The target is the host attachment protein: MKTNNNLGIWMDHATAHLIDLNSKDECRIIVSKFTTDVKEDALIKSESLMHNKRQQMQEEYYEEIGAKILKYTHVLLFGPTNAKVELHNYLNKNLHFKDVKIDIEAADKMTDNEKNAFVKSHFETI

The starting minibinder is: GATREEKIRFFLESMEIYQELRRMFEEGRGADLEELRRLRERMKRLYREIQRKIRDPEDAQWYRELFKSLFNLALLVERRANQ

Computed backbone of the complex, before any changes:
């Protein structure tokens, strides 16, 4: 088990800003990657293919974020959309994350300084 | 409400916009601000059409959260281009 490593993630459905206050490079940004080989003609045949593609894209994004989370013991997820809740639910289905404590907070648009302060305050009060 | 063809167009155009914004983000200081301005206008027009025609509550919420995120990404692209 790693020692106490804290991570804050400000996220919406397009970007995740990783804030590790103990890192020299304090902010890393994951931009969701759109990878699809589904063509318009296939989508015309089924609305369910469109919904499946939507879910696939979100899961790929959440998998990439999850890979970063595994390096930490305590993670704060915050941000202006429901993406933080969706990510948490996605990770809860995976036993690899059972030992990672995940907290969720609502938050609106923030400057980089505001994000850093929010993360610092959160971990100082727990 | 939206026809089937309109629903597909909304999804594909939204994904195209997403890919363009991601490319511009990766370009950083090299991103073309005039291209971004045109893209932001496309985003506004498309989102207004989506809001008017998408009636399913789950789909409407999905687009609302997506476009909130895309407008935030556009601001990030602009900020990085101006640094």
């Amino acid at each position: 088990m790693k020692t106490n490593n804290n991570l804050g993630i400000w996220m919406d459905h397009a970007t995740a800003h990783l804030i590790d206050l103990n890192s020299k490079d304090e902010c890393r940004i994951i931009v969701s990657k759109f990878t699809t080989d589904v063509k318009e003609d296939a989508l015309i045949k089924s609305e369910s293919l469109m919904h499946n593609k939507r879910q696939q894209m979100q899961e790929e994004y959440y998998e990439e974020i999850g890979a970063k989370i595994l390096k930490y013991t305590h993670v704060l997820l915050f941000g202006p959309t429901n993406a933080k809740v969706e990510l948490h639910n996605y990770l809860n289905k995976n036993l690899h994350f059972k030992d990672v404590k995940i907290d969720i907070e609502a938050a609106d648009k923030m400057t980089d300084n505001e994000k850093n302060a929010f993360v610092k305050s959160h971990f100082e009060t727990i | 409400g939206a026809t089937r063809e309109e629903k597909i167009r909304f999804f594909l155009e939204s994904m195209e916009i997403y890919q363009e914004l991601r490319r511009m983000f990766e370009e950083g200081r090299g991103a073309d601000l005039e291209e971004l301005r045109r893209l932001r206008e496309r985003m506004k027009r498309l989102y207004r059409e989506i809001q008017r025609k998408i009636r399913d509550p789950e789909d409407a919420q999905w687009y609302r959260e997506l476009f909130k995120s895309l407008f935030n990404l556009a601001l990030l692209v602009e900020r990085r281009a101006n640094q």

All structures and binding outcomes here are computed, not measured.

Binder Trp62 rests against target Arg54, and Leu76 against target His17 and Ile29. Does the Trp62His, Leu76Gln candidate improve on the parent sequence, the best design so far?

No, it is predicted to be a large step backward. No reliable pose emerges, perhaps because both mutations remove nonpolar contact surface.

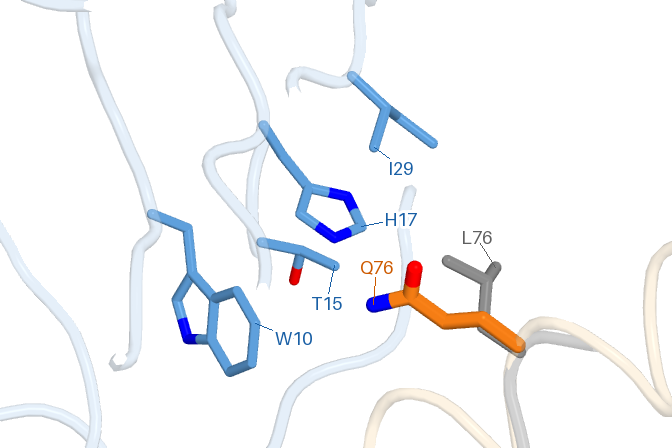
Leu76Gln is overlaid on the parent pose, with the old side chain gray, the new orange, and target His17 and Ile29 blue. In every panel, a dashed line is a polar contact in that particular model; some don't hold up in repeat predictions, and the text doesn't count them.

Binder Arg4 hydrogen-bonds to the backbone of target Ile44 and Lys45, while Lys7 forms a salt bridge with target Glu47. How do Arg4Glu and Lys7Leu affect binding?

Very negatively, the prediction says. The binder's placement becomes uncertain. Losing two positive charges and adding a negative one near target Glu47 is a plausible cause.

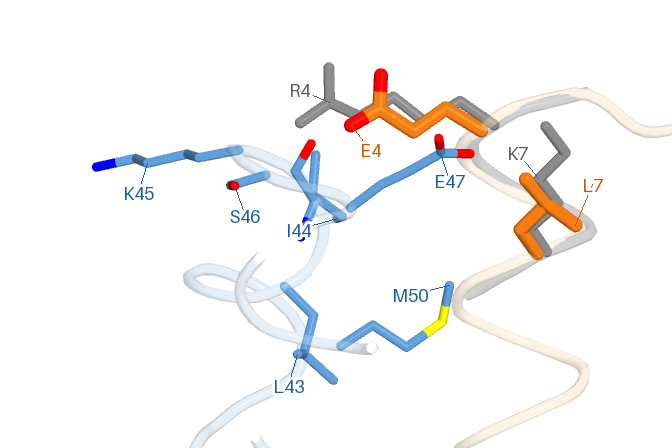
Arg4Glu and Lys7Leu are overlaid on the parent pose near target Ile44, Lys45 and Glu47.

Binder Phe25 covers target Ile29 and Val31. Glu65 touches target His13 and Thr81 and hydrogen-bonds to the target's Asn82 backbone. Do Phe25Tyr and Glu65Tyr make a better or worse binder?

A far worse one, as modelled, with no dependable pose. A hydroxyl may suit the nonpolar patch poorly, or a ring at 65 may crowd the target.

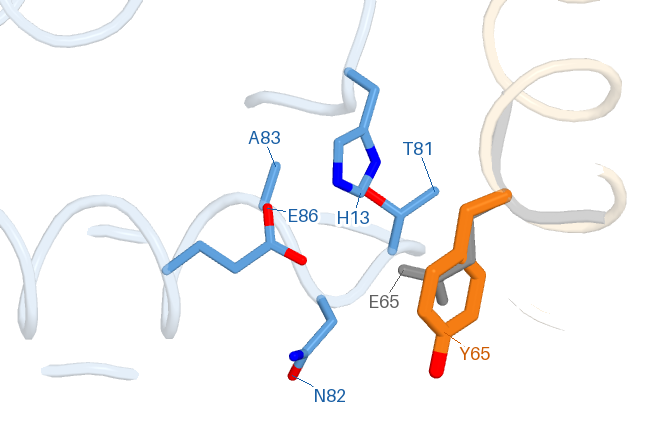
Glu65Tyr is overlaid on the parent pose beside target His13, Thr81 and Asn82.

Binder Ser69 nestles against target Asp12, His13 and Ala14, hydrogen-bonding to the histidine's backbone, and Arg79 pairs with target Asp112. Are Ser69Arg and Arg79His deleterious?

Yes, they are predicted to be severely so, and the new contacts cannot be assigned. Arginine probably cannot fit where serine does, and the mostly neutral histidine is a poor salt-bridge partner.

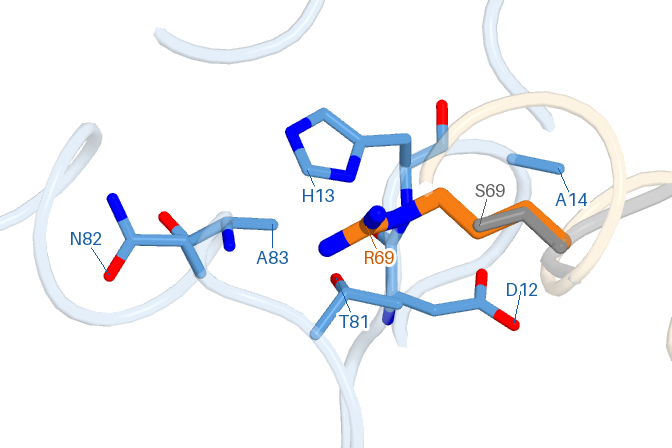
Ser69Arg is overlaid on the parent pose against target Asp12, His13 and Ala14.

Binder Phe11 sits among target Leu43, Met50, Lys53 and Arg54, and Arg22 lies along target Val31 and Lys33. Are Phe11Leu and Arg22Lys likely to reinforce the interaction?

No, they are expected to undermine it badly. The complex has no trustworthy arrangement. Both mutations look conservative, but the smaller side chains may fail to span these surfaces.

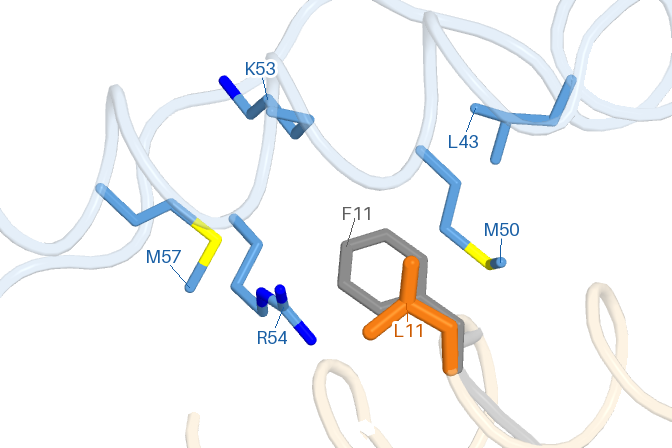
Phe11Leu is overlaid on the parent pose among target Leu43, Met50, Lys53 and Arg54.

Binder Arg48 has no lasting target contact, while Lys68 touches target Thr81 and hydrogen-bonds to the target's Pro80 backbone. Is the Arg48Glu, Lys68Ser candidate an improvement?

Yes, a predicted improvement, and it becomes the parent sequence. Neither new residue engages the target steadily. Elsewhere, binder Ile8 trades target Leu43 for Lys45 and Ser46, and binder Arg4 loses its bond to target Ile44. These contacts do not explain the gain.

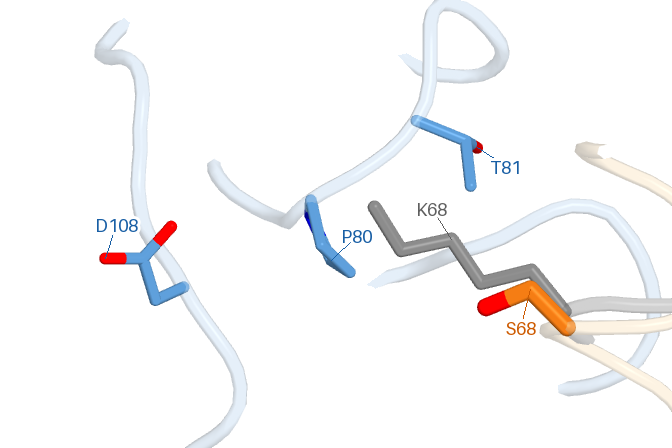
Lys68Ser is shown with target Pro80, Thr81 and Asp108.

Binder Lys7 still pairs with target Glu47. Arg22, besides touching target Val31 and Lys33, now hydrogen-bonds to the target's Ser32 backbone. What is the impact of Lys7Ala and Arg22Lys?

Strongly negative, by prediction, leaving the pose unsettled. Alanine cannot form the salt bridge, and lysine may not reproduce arginine's hydrogen bonding. Either could be responsible.

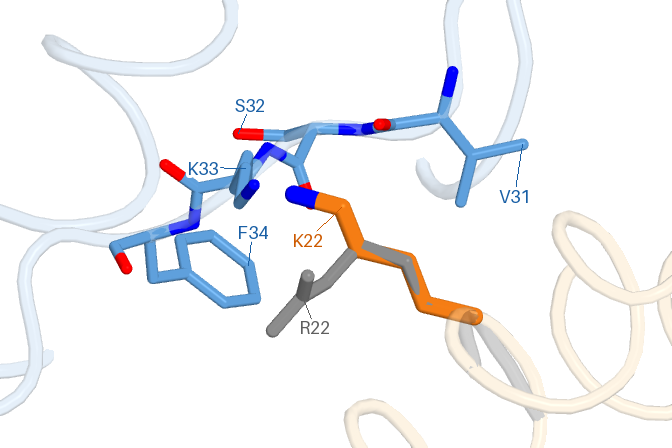
Arg22Lys is overlaid on the parent pose along target Val31, Ser32 and Lys33.

Binder Tyr18 touches target Ala14 and Phe34, hydrogen-bonding to the alanine's backbone, and Phe25 meets target Ile29 and Val31. Do Tyr18Glu and Phe25Gln give a better or worse binder?

A much worse one is predicted, and it cannot be placed reliably. Two rings give way to polar groups, which are probably costly to bury against nonpolar partners.

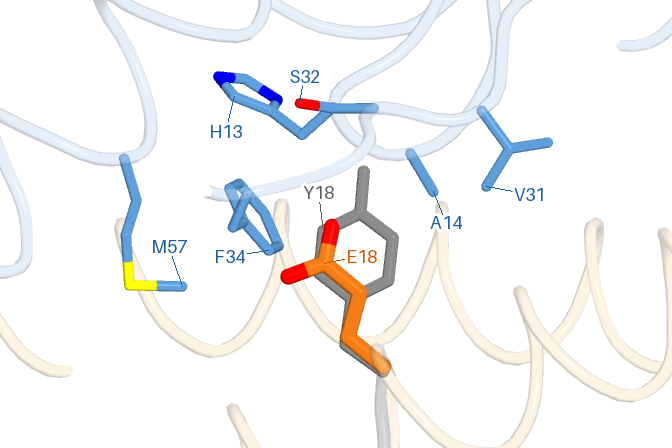
Tyr18Glu is overlaid on the parent pose near target Ala14, Ser32 and Phe34.

Binder Ile8 contacts target Ile44, Lys45 and Ser46. Gln19 touches target Phe34 and hydrogen-bonds to target Thr36. Are Ile8Glu and Gln19Leu harmful?

Yes, the computed harm is large, and no clear pose results. Glutamate may put a charge against nonpolar target Ile44, while leucine's side chain cannot hydrogen-bond.

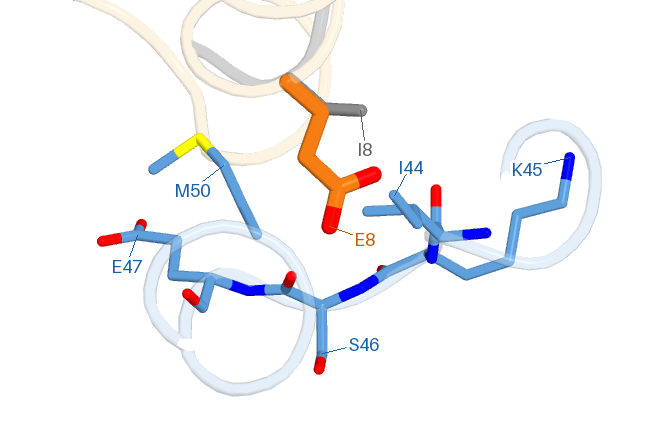
Ile8Glu is overlaid on the parent pose beside target Ile44, Lys45 and Ser46.

With binder Ile8 against target Ile44, and Arg22 along target Val31 to Lys33, are Ile8Leu and Arg22Tyr likely to strengthen the interaction?

No, it is expected to weaken greatly. Leu8 touches target Leu43 and Ile44. Tyr22 still meets target Val31 and Lys33 but lacks the bond to target Ser32, which now bonds to binder Tyr18. That rearrangement may be costly, though the contacts hardly explain so large a drop.

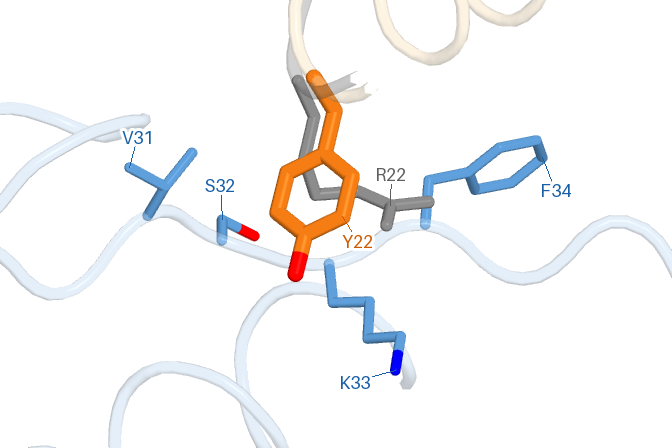
Arg22Tyr is shown with target Val31, Ser32, Lys33 and Phe34.

Binder Trp62 leans on target Arg54, and Ser69 fits against the target's Asp12 to Ala14 loop. Is the Trp62Asp, Ser69Arg candidate an improvement?

No, it is modelled as a major setback, without a credible pose. Crowding at 69 and loss of the ring at 62 are both suspects again, but neither is tested alone.

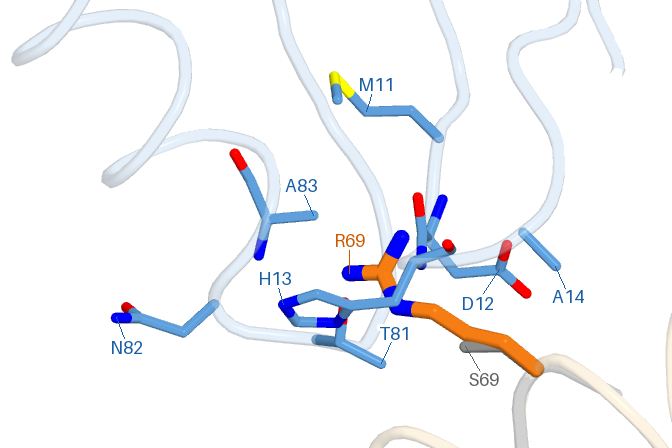
Ser69Arg is overlaid on the parent pose near target Asp12, His13, Ala14 and Thr81.

Binder Arg4 hydrogen-bonds to the target's Lys45 backbone, and Phe11 contacts target Met50, Lys53, Arg54 and Met57. How would you describe the effect of Arg4Gln and Phe11Leu?

Sharply negative, according to the prediction, with the geometry left in doubt. Both Phe11Leu candidates fare badly, suggesting that this site needs the larger ring, although each carries another mutation.

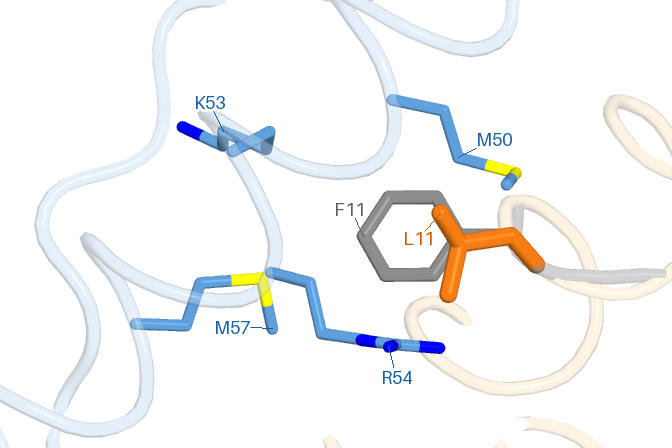
Phe11Leu is overlaid on the parent pose among target Met50, Lys53, Arg54 and Met57.

Binder Tyr18 touches target Ala14 and Phe34, whereas Ser68 has no steady partner. Do Tyr18Gly and Ser68Lys make a better or worse binder?

A better one, as predicted, and both mutations enter the parent sequence. Gly18 only grazes target Phe34, and Lys68 brushes target Pro80 and Thr81. Binder Arg4, Ile8 and Leu12 regain contacts with target Ile44, Leu43 and Glu40, respectively. Removing the ring may let the first helix settle better, but the restored lysine could also contribute.

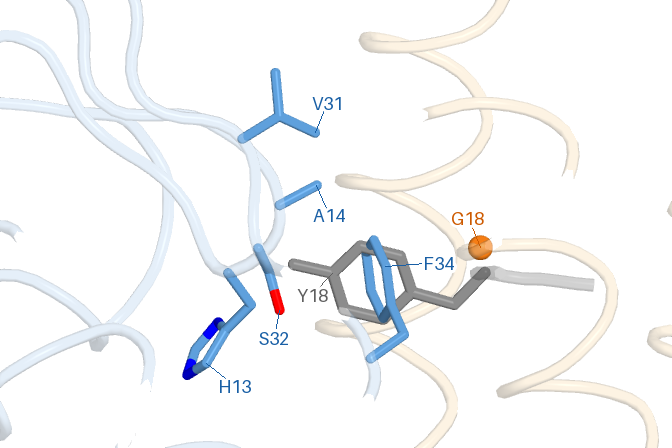
Tyr18Gly is shown with target Ala14, Ser32 and Phe34.

Binder Lys68 lightly contacts target Pro80 and Thr81, and Leu70 rests on target Phe34. Are Lys68Thr and Leu70Arg deleterious?

Yes, predicted binding suffers heavily. Thr68 has no stable target contact, Arg70 scarcely reaches target Phe34, and binder Ile8 leaves target Leu43 and Ile44. Replacing a nonpolar contact with a charge at 70 is a likely contributor.

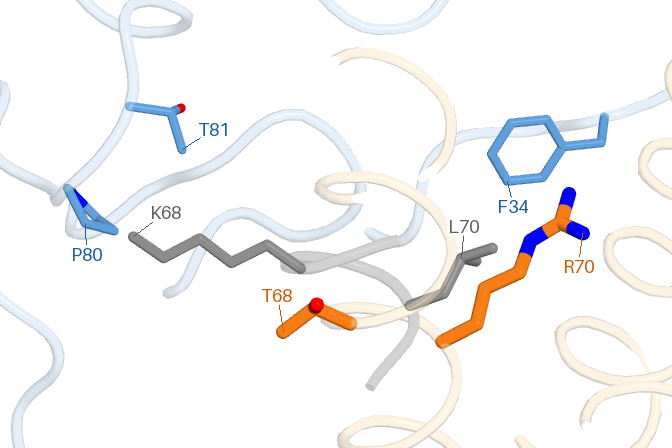
Leu70Arg and Lys68Thr are shown with target Phe34, Pro80 and Thr81.

Binder Glu5 has no regular target partner, and Leu66 just skims target Phe34. Are Glu5Arg and Leu66Lys likely to reinforce binding?

No, they are predicted to undermine it severely. The binder adopts a different pose, with Lys66 forming a salt bridge to target Glu63 and Arg5 unengaged. A charge may be unwelcome near target Phe34, and a new salt bridge need not compensate for a displaced interface.

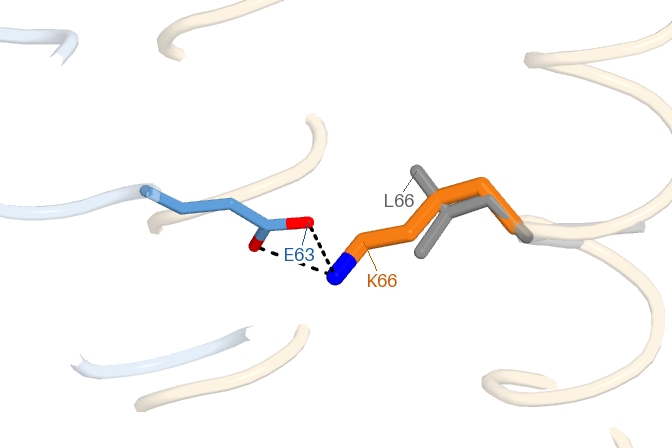
Leu66Lys is shown with target Glu63, the old binder overlaid on the new pose.

Binder Gln19 touches target Phe34 and hydrogen-bonds to its backbone. Arg22 bonds to the target's Val31 backbone but lies near the like charge of target Lys33. Is the Gln19Ser, Arg22His candidate an improvement?

No, it is predicted to be on par, so the parent sequence stays. Ser19 makes faint contact with target Lys33 and Phe34, His22 lies along target Val31 to Lys33, and binder Asn72 loses its bond to target Asp12. Reduced repulsion may offset the lost hydrogen bonds.

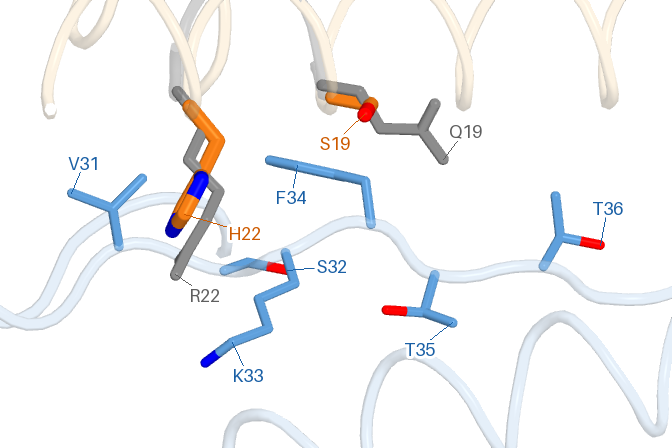
Arg22His and Gln19Ser are shown along target Val31 to Thr36.

The best design, predicted to bind far better than the start, carries Tyr18Gly and Arg48Glu, with Lys68 restored: GATREEKIRFFLESMEIGQELRRMFEEGRGADLEELRRLRERMKRLYEEIQRKIRDPEDAQWYRELFKSLFNLALLVERRANQ

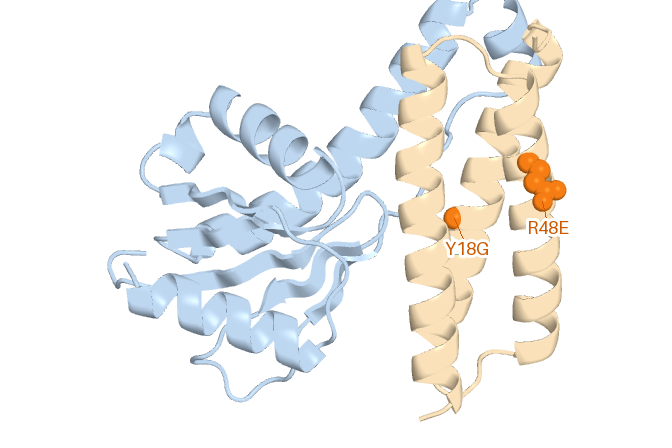
The final complex shows the target in pale blue and the binder in pale orange, with Tyr18Gly and Arg48Glu marked as orange spheres.

The predictions favor a broad nonpolar face on the binder: Ile8 and Leu12 around target Leu43, Phe11 and Trp62 around target Arg54, Met15 and Leu70 on target Phe34, and Phe25, Leu73 and Leu76 across target Ile29 and Val31. Polar partners complete it, with binder Arg4 pairing with target Glu47, Asp59 with target Arg54, and Glu65 and a small Ser69 bonding to the backbone of target Asn82 and His13. Binder position 18 needs no ring, and 19 and 22 accept serine and histidine together.

Because every candidate pairs two mutations, individual preferences remain inferences. With that caution, the predictions disfavor new charges at binder positions 8, 66 and 70, bulk at 69, loss of the rings at 11, 25 and 62, and removal of positive charge near target Glu47.